A phenylalanine sits on a short helix at one side of the binding site of this target, a metallopeptidase family protein from Clostridia. The starting design, a 64-residue minibinder, lays its second helix beside that ring, pairs its N-terminal backbone with a target strand, and reaches other target surfaces with its C-terminal tail.

Target sequence: MDAFPSINEILEILNEIAEEIPGEFFRRLNKGIILLPDYKLHKNSKDPNKLYVMGEYSSDITGRQIRIYYGSLKKVYHDMPLEILKVKLKDVLLHEFTHHLESLAGENNLEIKDATALAKYMENDF

Starting binder sequence: MNLVFEIDKNGVLTEEERKKIEERAGRKPSKEALKEFAKFLREQLEKSGAYSPPKFNGLKYIFR

Predicted structure:
């Protein structure tokens, strides 16, 4: 069982995934996709079942950005075989990228699903 | 090509990094192309189980 990949190894995997996205869809993502070393807890996180933020998409007057949190990935996925981890990384990045696409298109389908998932977490057992 | 960058906590791209994003982006996609690709990605996420939370042991999900 190998140790969790280094931040540089995760960066390489994320770049491979990003290469699969057609270039036109990066439009207006002027603040890029960044990999941060820290972990982040959701503001509604509860003990003992903490809610880690793996990635997030932001849009404000200065631009649009996707952030991926290496520390959160490590906390949540530390036990996963590499091939499974790559699937999880793709899910994280594509989730945020979908927010970007919907934001540009004026849709909120994924935001509604996220809100539903958060509500289930807040219901005291999940 | 590097489209994902490691940044030491201030979240600001260098000018070179910003230019890489601009070069990648190219033409503006149609609203229909945006909707179609978003739908495709949502379906892929559904198939992988990304919307279904795992059992609680501090595990968790992306929010925005």
């Amino acid at each position: 069982m190998d140790a969790f990949p280094s931040i540089n190894e995760i960066l390489e995997i994320l770049n491979e995934i990003a290469e699969e996205i057609p270039g036109e869809f990066f439009r207006r993502l002027n603040k890029g996709i960044i990999l941060l070393p820290d972990y982040k807890l959701h503001k509604n996180s509860k003990d003992p079942n903490k809610l880690y933020v793996m990635g997030e998409y932001s849009s404000d007057i200065t631009g649009r950005q996707i952030r991926i949190y290496y520390g959160s990935l490590k906390k949540v996925y530390h036990d996963m075989p590499l091939e499974i981890l790559k699937v999880k990384l793709k899910d994280v990045l594509l989730h945020e990228f979908t927010h970007h696409l919907e934001s540009l298109a004026g849709e909120n389908n994924l935001e509604i699903k996220d809100a539903t998932a958060l509500a289930k977490y807040m219901e005291n057992d999940f | 090509m590097n489209l994902v960058f490691e940044i030491d906590k201030n979240g600001v791209l260098t000018e070179e990094e910003r230019k890489k994003i601009e070069e990648r982006a190219g033409r503006k996609p149609s609203k229909e192309a945006l909707k179609e690709f978003a739908k495709f990605l949502r379906e892929q996420l559904e198939k992988s189980g990304a919307y279904s939370p795992p059992k609680f042991n501090g595990l968790k999900y992306i929010f925005r």

All structures and effects on binding described here are computed, not measured. Each variant is made from the parent sequence, the best binder up to that point, and compared with it. Changes are always in the binder.

What does K9N do, at a loop lysine that only grazes target L36 and D38?

Result: The change is predicted to be harmless, with no gain, so the parent sequence stays. N9 has no lasting contact, and some contacts of the tail shift. The lysine probably contributes little.

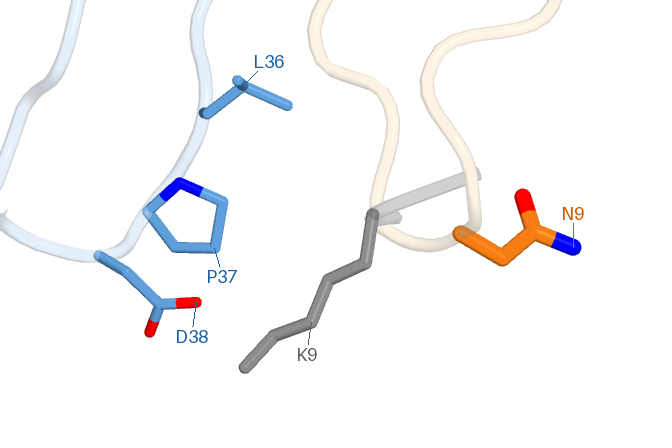
K9N near target L36, P37 and D38, with the old side chain in gray, the new one in orange and target residues in blue. The close-ups each come from a single predicted structure, whose polar contacts are dashed; the text follows the consensus of the predictions, so the two can differ.

What happens when L41Y, L45V and F56Y come together? In the second helix, L41 rests on target L94 and T98, and L45 on target D91, L94 and H95. Strand residue F56 meets target N49 and F126.

Result: This variant is predicted to bind far worse and is dropped. It cannot be placed reliably on the target. A bulkier residue at 41 and a shorter one at 45 may spoil the helix's fit, but no change is isolated.

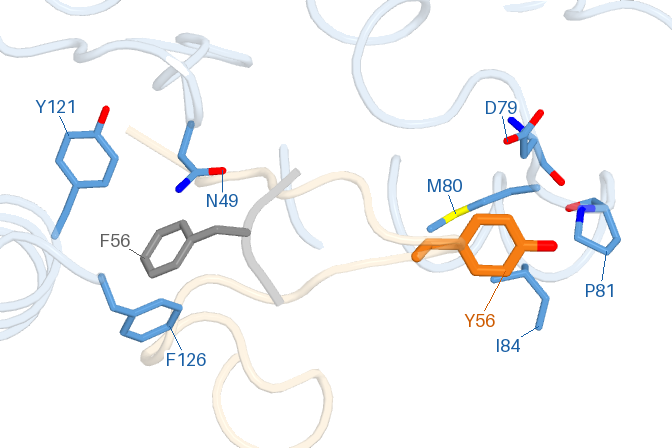
F56Y, with the variant overlaid on the earlier pose, near target N49, D79, M80 and F126.

How does M1R fare, where the binder's first residue hydrogen-bonds through its backbone to target E19?

Result: It is predicted to be harmful, and methionine stays. The modelled pose becomes uncertain. Arginine could offer the same backbone bond, so the contacts do not explain the loss.

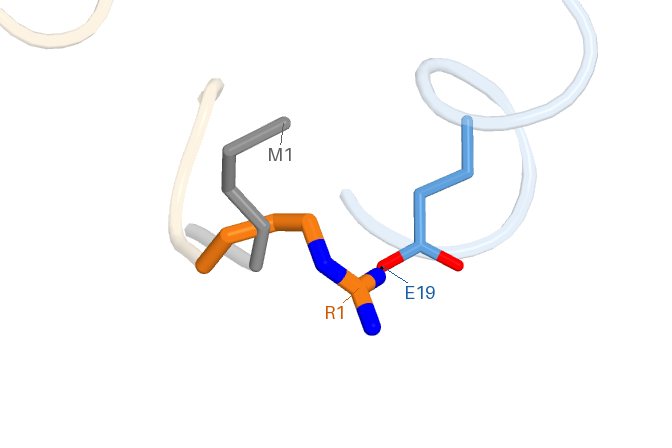
M1R beside target E19.

What follows from the charge reversal R24E? In the first helix, R24 hydrogen-bonds to the backbone of target E19 and I21 and lies against target G23 and F26.

Result: Predicted binding is about the same, and the change is not kept. The glutamate loses the hydrogen bonds but still touches G23 and F26, suggesting that those bonds are dispensable.

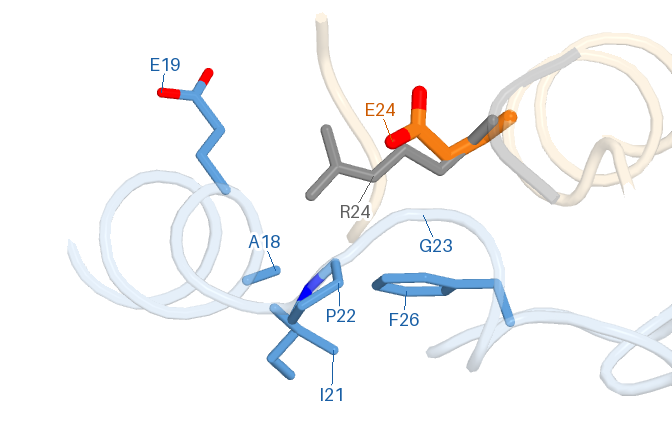
R24E among target E19, I21, G23 and F26.

What about A38R, L41F and R64L? Helix residue A38 touches target L101, and L41 touches target L94 and T98. The terminal R64 meets target Y57 and H99 and forms a salt bridge with target E111.

Result: The combination is predicted to be very harmful and is discarded. No dependable pose emerges. Two enlarged side chains on the helix's contact face may cause crowding, though the three effects cannot be separated.

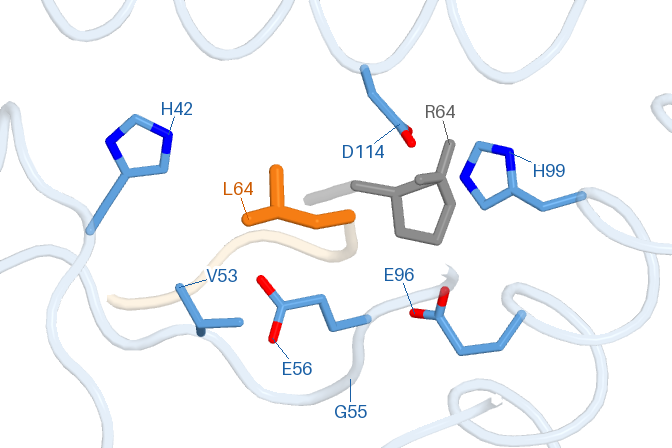
R64L with target H42, E56, E96 and H99.

How does the binder respond to E6R, R27K and F56Y? Loop residue E6 leans on target I7, the binder's R27, also in a loop, skims target E24 and R27, and F56 touches target N49 and F126.

Result: This variant is predicted to bind better and becomes the parent sequence. R6 still touches target I7, and K27 remains peripheral. Y56 occupies a different patch, against target V76, Y77, D79 and M80, and both it and binder N57 hydrogen-bond to D79. Binder K60 now pairs its backbone with target Y52. The reseated tail is a plausible cause, since tyrosine adds a hydrogen-bonding hydroxyl to an aromatic ring, but the credit belongs to the three changes as a group.

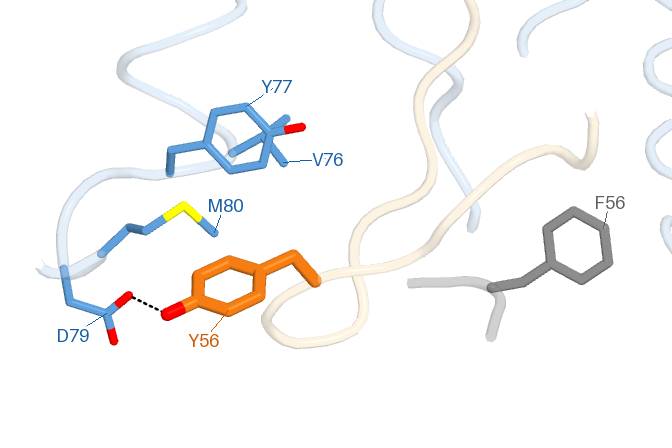
F56Y, with the old binder overlaid on the new pose, beside target V76, Y77, D79 and M80.

What comes of R6Q, L41N and R64K? R6 touches target I7 and L41 touches target L94. R64 now lies against target H42 and V53, forms a salt bridge with target E56 and makes backbone hydrogen bonds to target G55, E96 and H99, while sitting near the like charge of target K40.

Result: Together they are predicted to be harmless, but are not adopted. Q6 adds a hydrogen bond to target N8, N41 makes one to target T98, and K64 holds no stable contact. Gains may offset losses, or the terminal contacts may matter little.

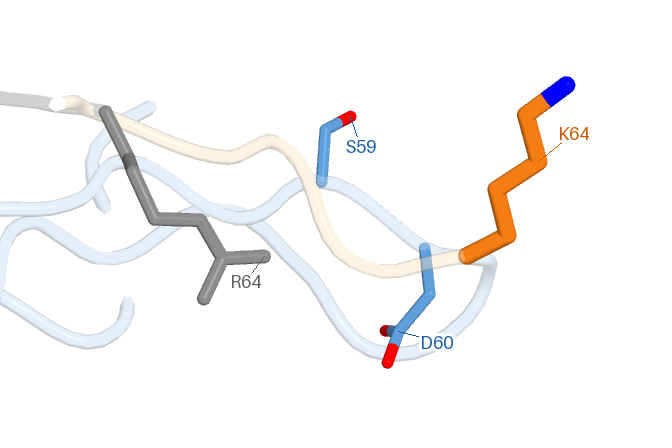
R64K, with the old binder overlaid on the new pose, near target S59 and D60.

What is the effect of I21L, L41G and I62A? The binder's I21, in the first helix, brushes target F26, L29, N30 and G32, and L41 rests on target L94. In the tail, I62 nestles against target L51, V53 and L118, its backbone paired with target Y52 and M54.

Result: The variant is predicted to bind worse and is set aside. All three new residues make only faint contact, and the backbone pairing at 62 disappears. Lost hydrophobic packing could be responsible, as could glycine's tendency to loosen a helix.

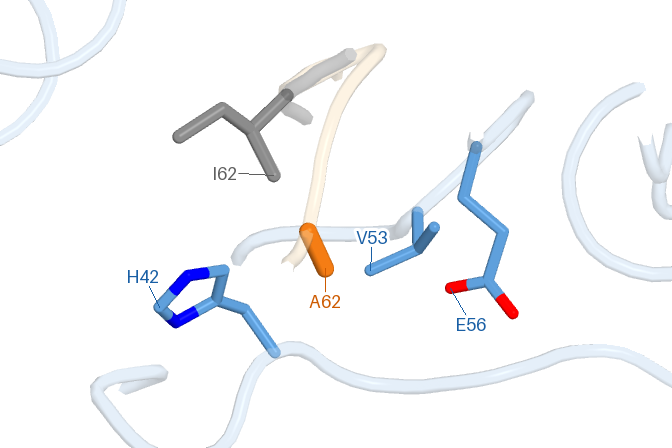
I62A, with the old binder overlaid on the new pose, near target H42, V53 and E56.

Where do K31A, F37I and S52Y lead? In the second helix, binder K31 touches target A105, and F37 sits against target P22, F25 and L101. Loop residue S52 has no regular partner.

Result: They are predicted to be very harmful, and none is kept. A31 and binder Y52 scarcely reach the target. I37 loses P22, while binder P29, A33 and L34 all lose target F25. Disturbed packing around that ring is a likely cause.

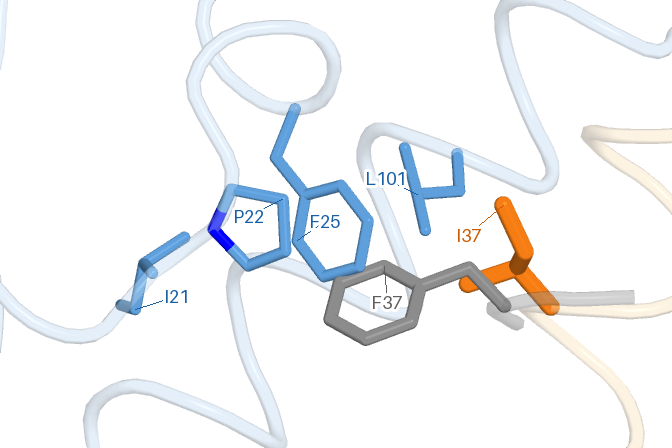
F37I with target I21, P22, F25 and L101.

What does F37I do alone, replacing the ring that meets target P22, F25 and L101?

Result: This variant too is predicted to bind far worse, so F37 stays. I37 keeps F25 and L101 but misses P22, and binder A25 and P29 lose target F26 and F25, respectively. This one change is enough for a large predicted loss. A shorter, branched side chain apparently cannot fill the space of the flat ring, despite being hydrophobic.

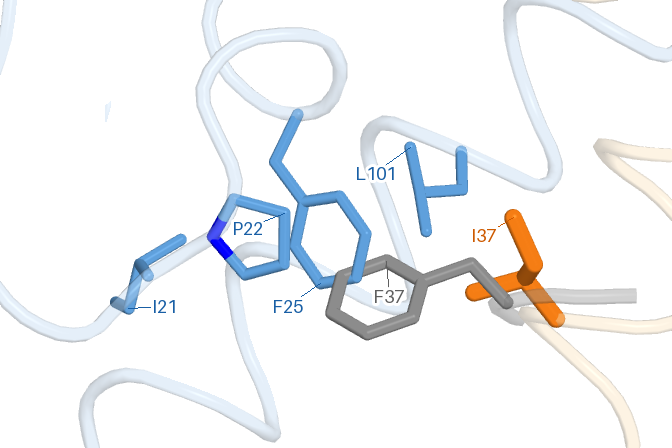
F37I as a single change, beside target I21, P22, F25 and L101.

Does R18A matter, at a first-helix arginine that hardly reaches target N30?

Result: It is predicted to be harmless, and the parent sequence is unchanged. The alanine has the same marginal contact, so the long side chain seems to add little here.

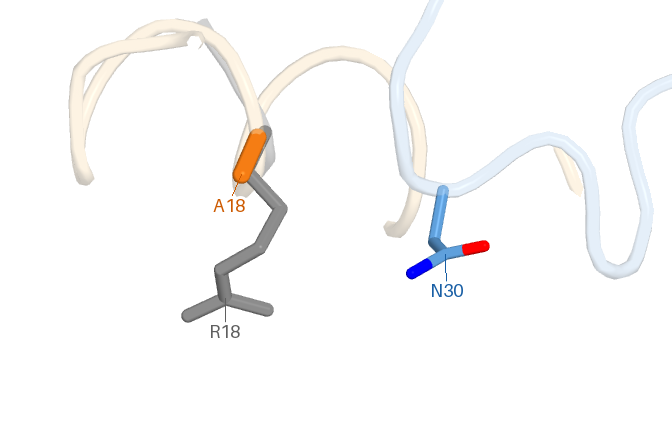
R18A near target N30.

How does L34R turn out, at a second-helix leucine surrounded by target F25, L101, L104 and A105?

Result: The change is predicted to be very harmful and is rejected. R34 retains only F25, and binder K31 and K35 both come away from target A105. This nonpolar patch probably accommodates leucine well but offers no compensation for burying a charge.

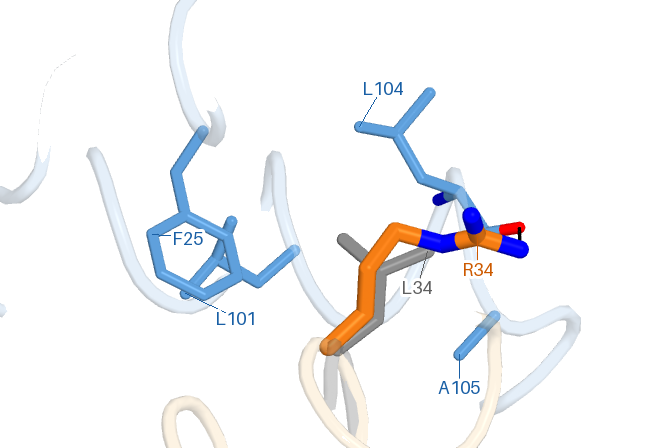
L34R with target F25, L101, L104 and A105.

What happens with K60N? This strand lysine pairs its backbone with target Y52 and lies along target Y121.

Result: The variant is predicted to bind about as well, and lysine is retained. N60 preserves both contacts and adds target L51. The backbone bond, which either residue can supply, may explain the tolerance.

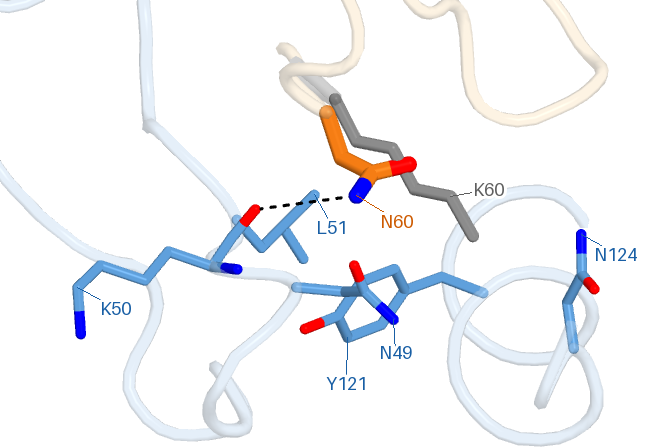
K60N near target K50, L51 and Y121.

How do V4L, S48K and I62Y act together? Loop residue V4 fits among target L11, L14, N15 and I33, and helix residue S48 hydrogen-bonds to target D91. I62 touches target L51, V53 and L118.

Result: The set is predicted to be harmful and is not carried forward. L4 loses L11, K48 forms a salt bridge with D91, and Y62 trades V53 for target H42 while keeping its backbone pairing. Binder N57, L59 and Y61 lose contacts with target D79, V76 and Y77. The larger side chains may displace the tail at a cost the salt bridge cannot repay, though no single change can be blamed.

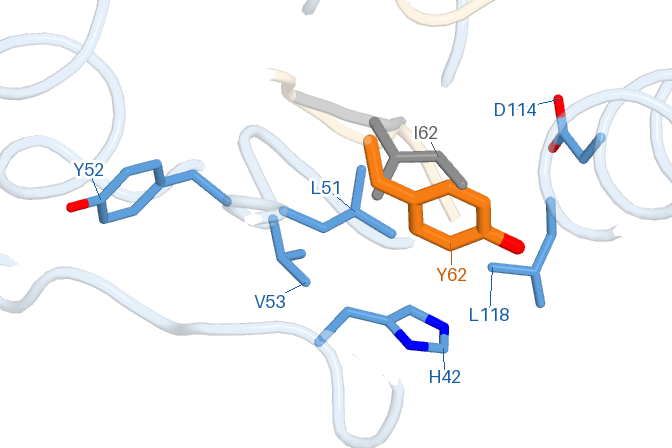
I62Y among target H42, L51, V53 and L118.

What does S52M bring to a loop position with no persistent target contact?

Result: It is predicted to be harmless, and serine stays. Methionine finds no stable partner either, which probably explains the lack of effect.

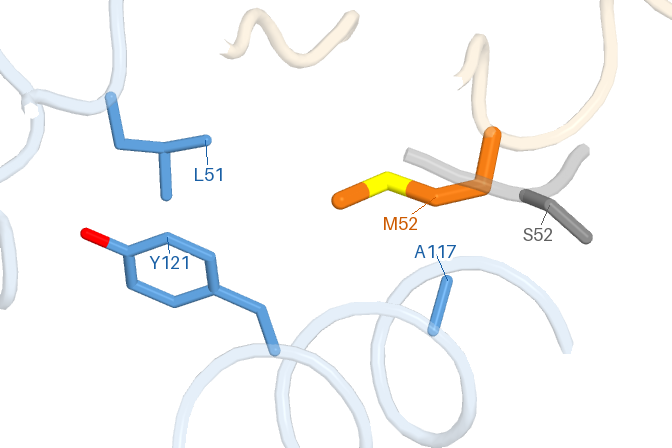
S52M with target L51, A117 and Y121.

What about P54K, at a strand proline that also lacks a persistent target contact?

Result: The change is predicted to be helpful and joins the parent sequence. K54 itself has no steady partner, but binder A50 gains a backbone hydrogen bond to target H95, P53 settles against target Y121, and K60 forms a salt bridge with target D125. Removing proline's backbone constraint may let these nearby residues fit more closely.

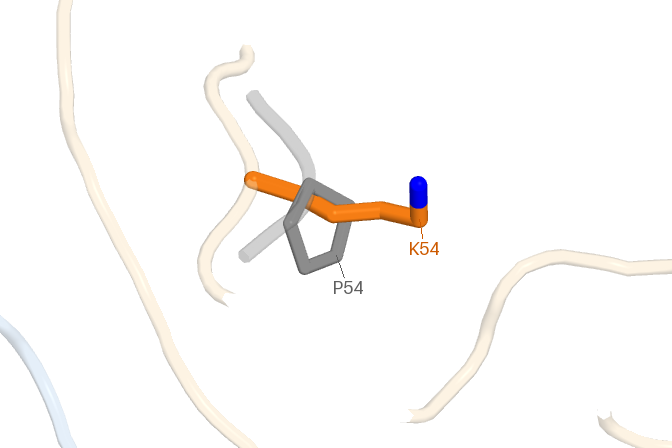
P54K, with no target residue close enough to be drawn.

How does I7K fare, where the binder's loop isoleucine rests on target I34?

Result: This variant is predicted to bind better and becomes the parent sequence. K7 still touches I34, presumably through its hydrocarbon stem, and adds a backbone hydrogen bond with target L35. Longer strand pairing may be the reason, although that bond also appears with isoleucine in the F37I variant, so it does not require lysine.

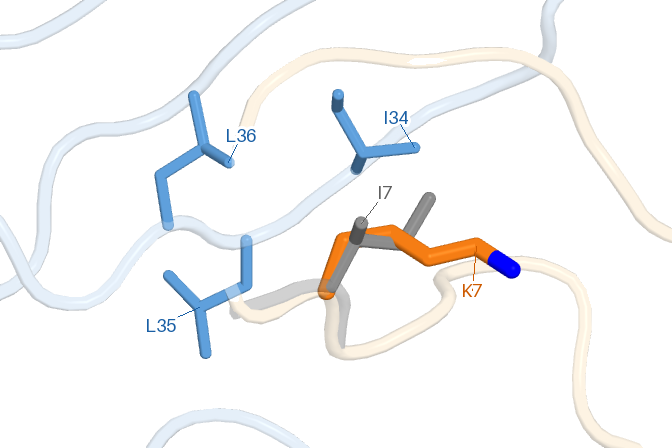
I7K beside target I34, L35 and L36.

The best design overall carries E6R, I7K, R27K, P54K and F56Y. It is predicted to bind far better than the start, with a confidently modelled interface.

Final binder sequence: MNLVFRKDKNGVLTEEERKKIEERAGKKPSKEALKEFAKFLREQLEKSGAYSPKKYNGLKYIFR

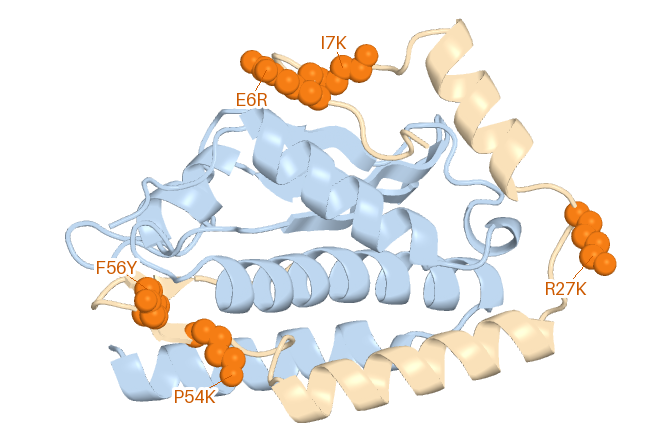
The whole final complex, with the target in pale blue, the binder in pale orange and side chains that differ from the start as orange spheres.

What, then, does this target want from a binder?

The predictions most clearly favor close nonpolar packing around target F25 and L101, supplied by leucine at binder position 34 and phenylalanine at 37. Arginine at 34 or isoleucine at 37 is each enough for a large predicted loss. Further along that helix, asparagine is tolerated at 41 in one combination, whereas variants with an aromatic residue or glycine there are predicted to bind worse, always alongside other changes.

They also favor backbone pairing at both ends: binder F5 and K7 with target I33 and L35, and binder K60 and I62 with target Y52 and M54. The preferred tail has lysine in place of proline at 54, tyrosine at 56 facing target V76, Y77, D79 and M80, and isoleucine at 62, although the evidence for 56 and 62 comes from combined changes. Binder positions 9, 18, 24, 52 and 60 each accept the single substitution tried. The things to avoid, by these predictions, are a charge or a lost ring at the F25 patch and, more tentatively, extra bulk on the second helix's contact face or a marked change of size at 62.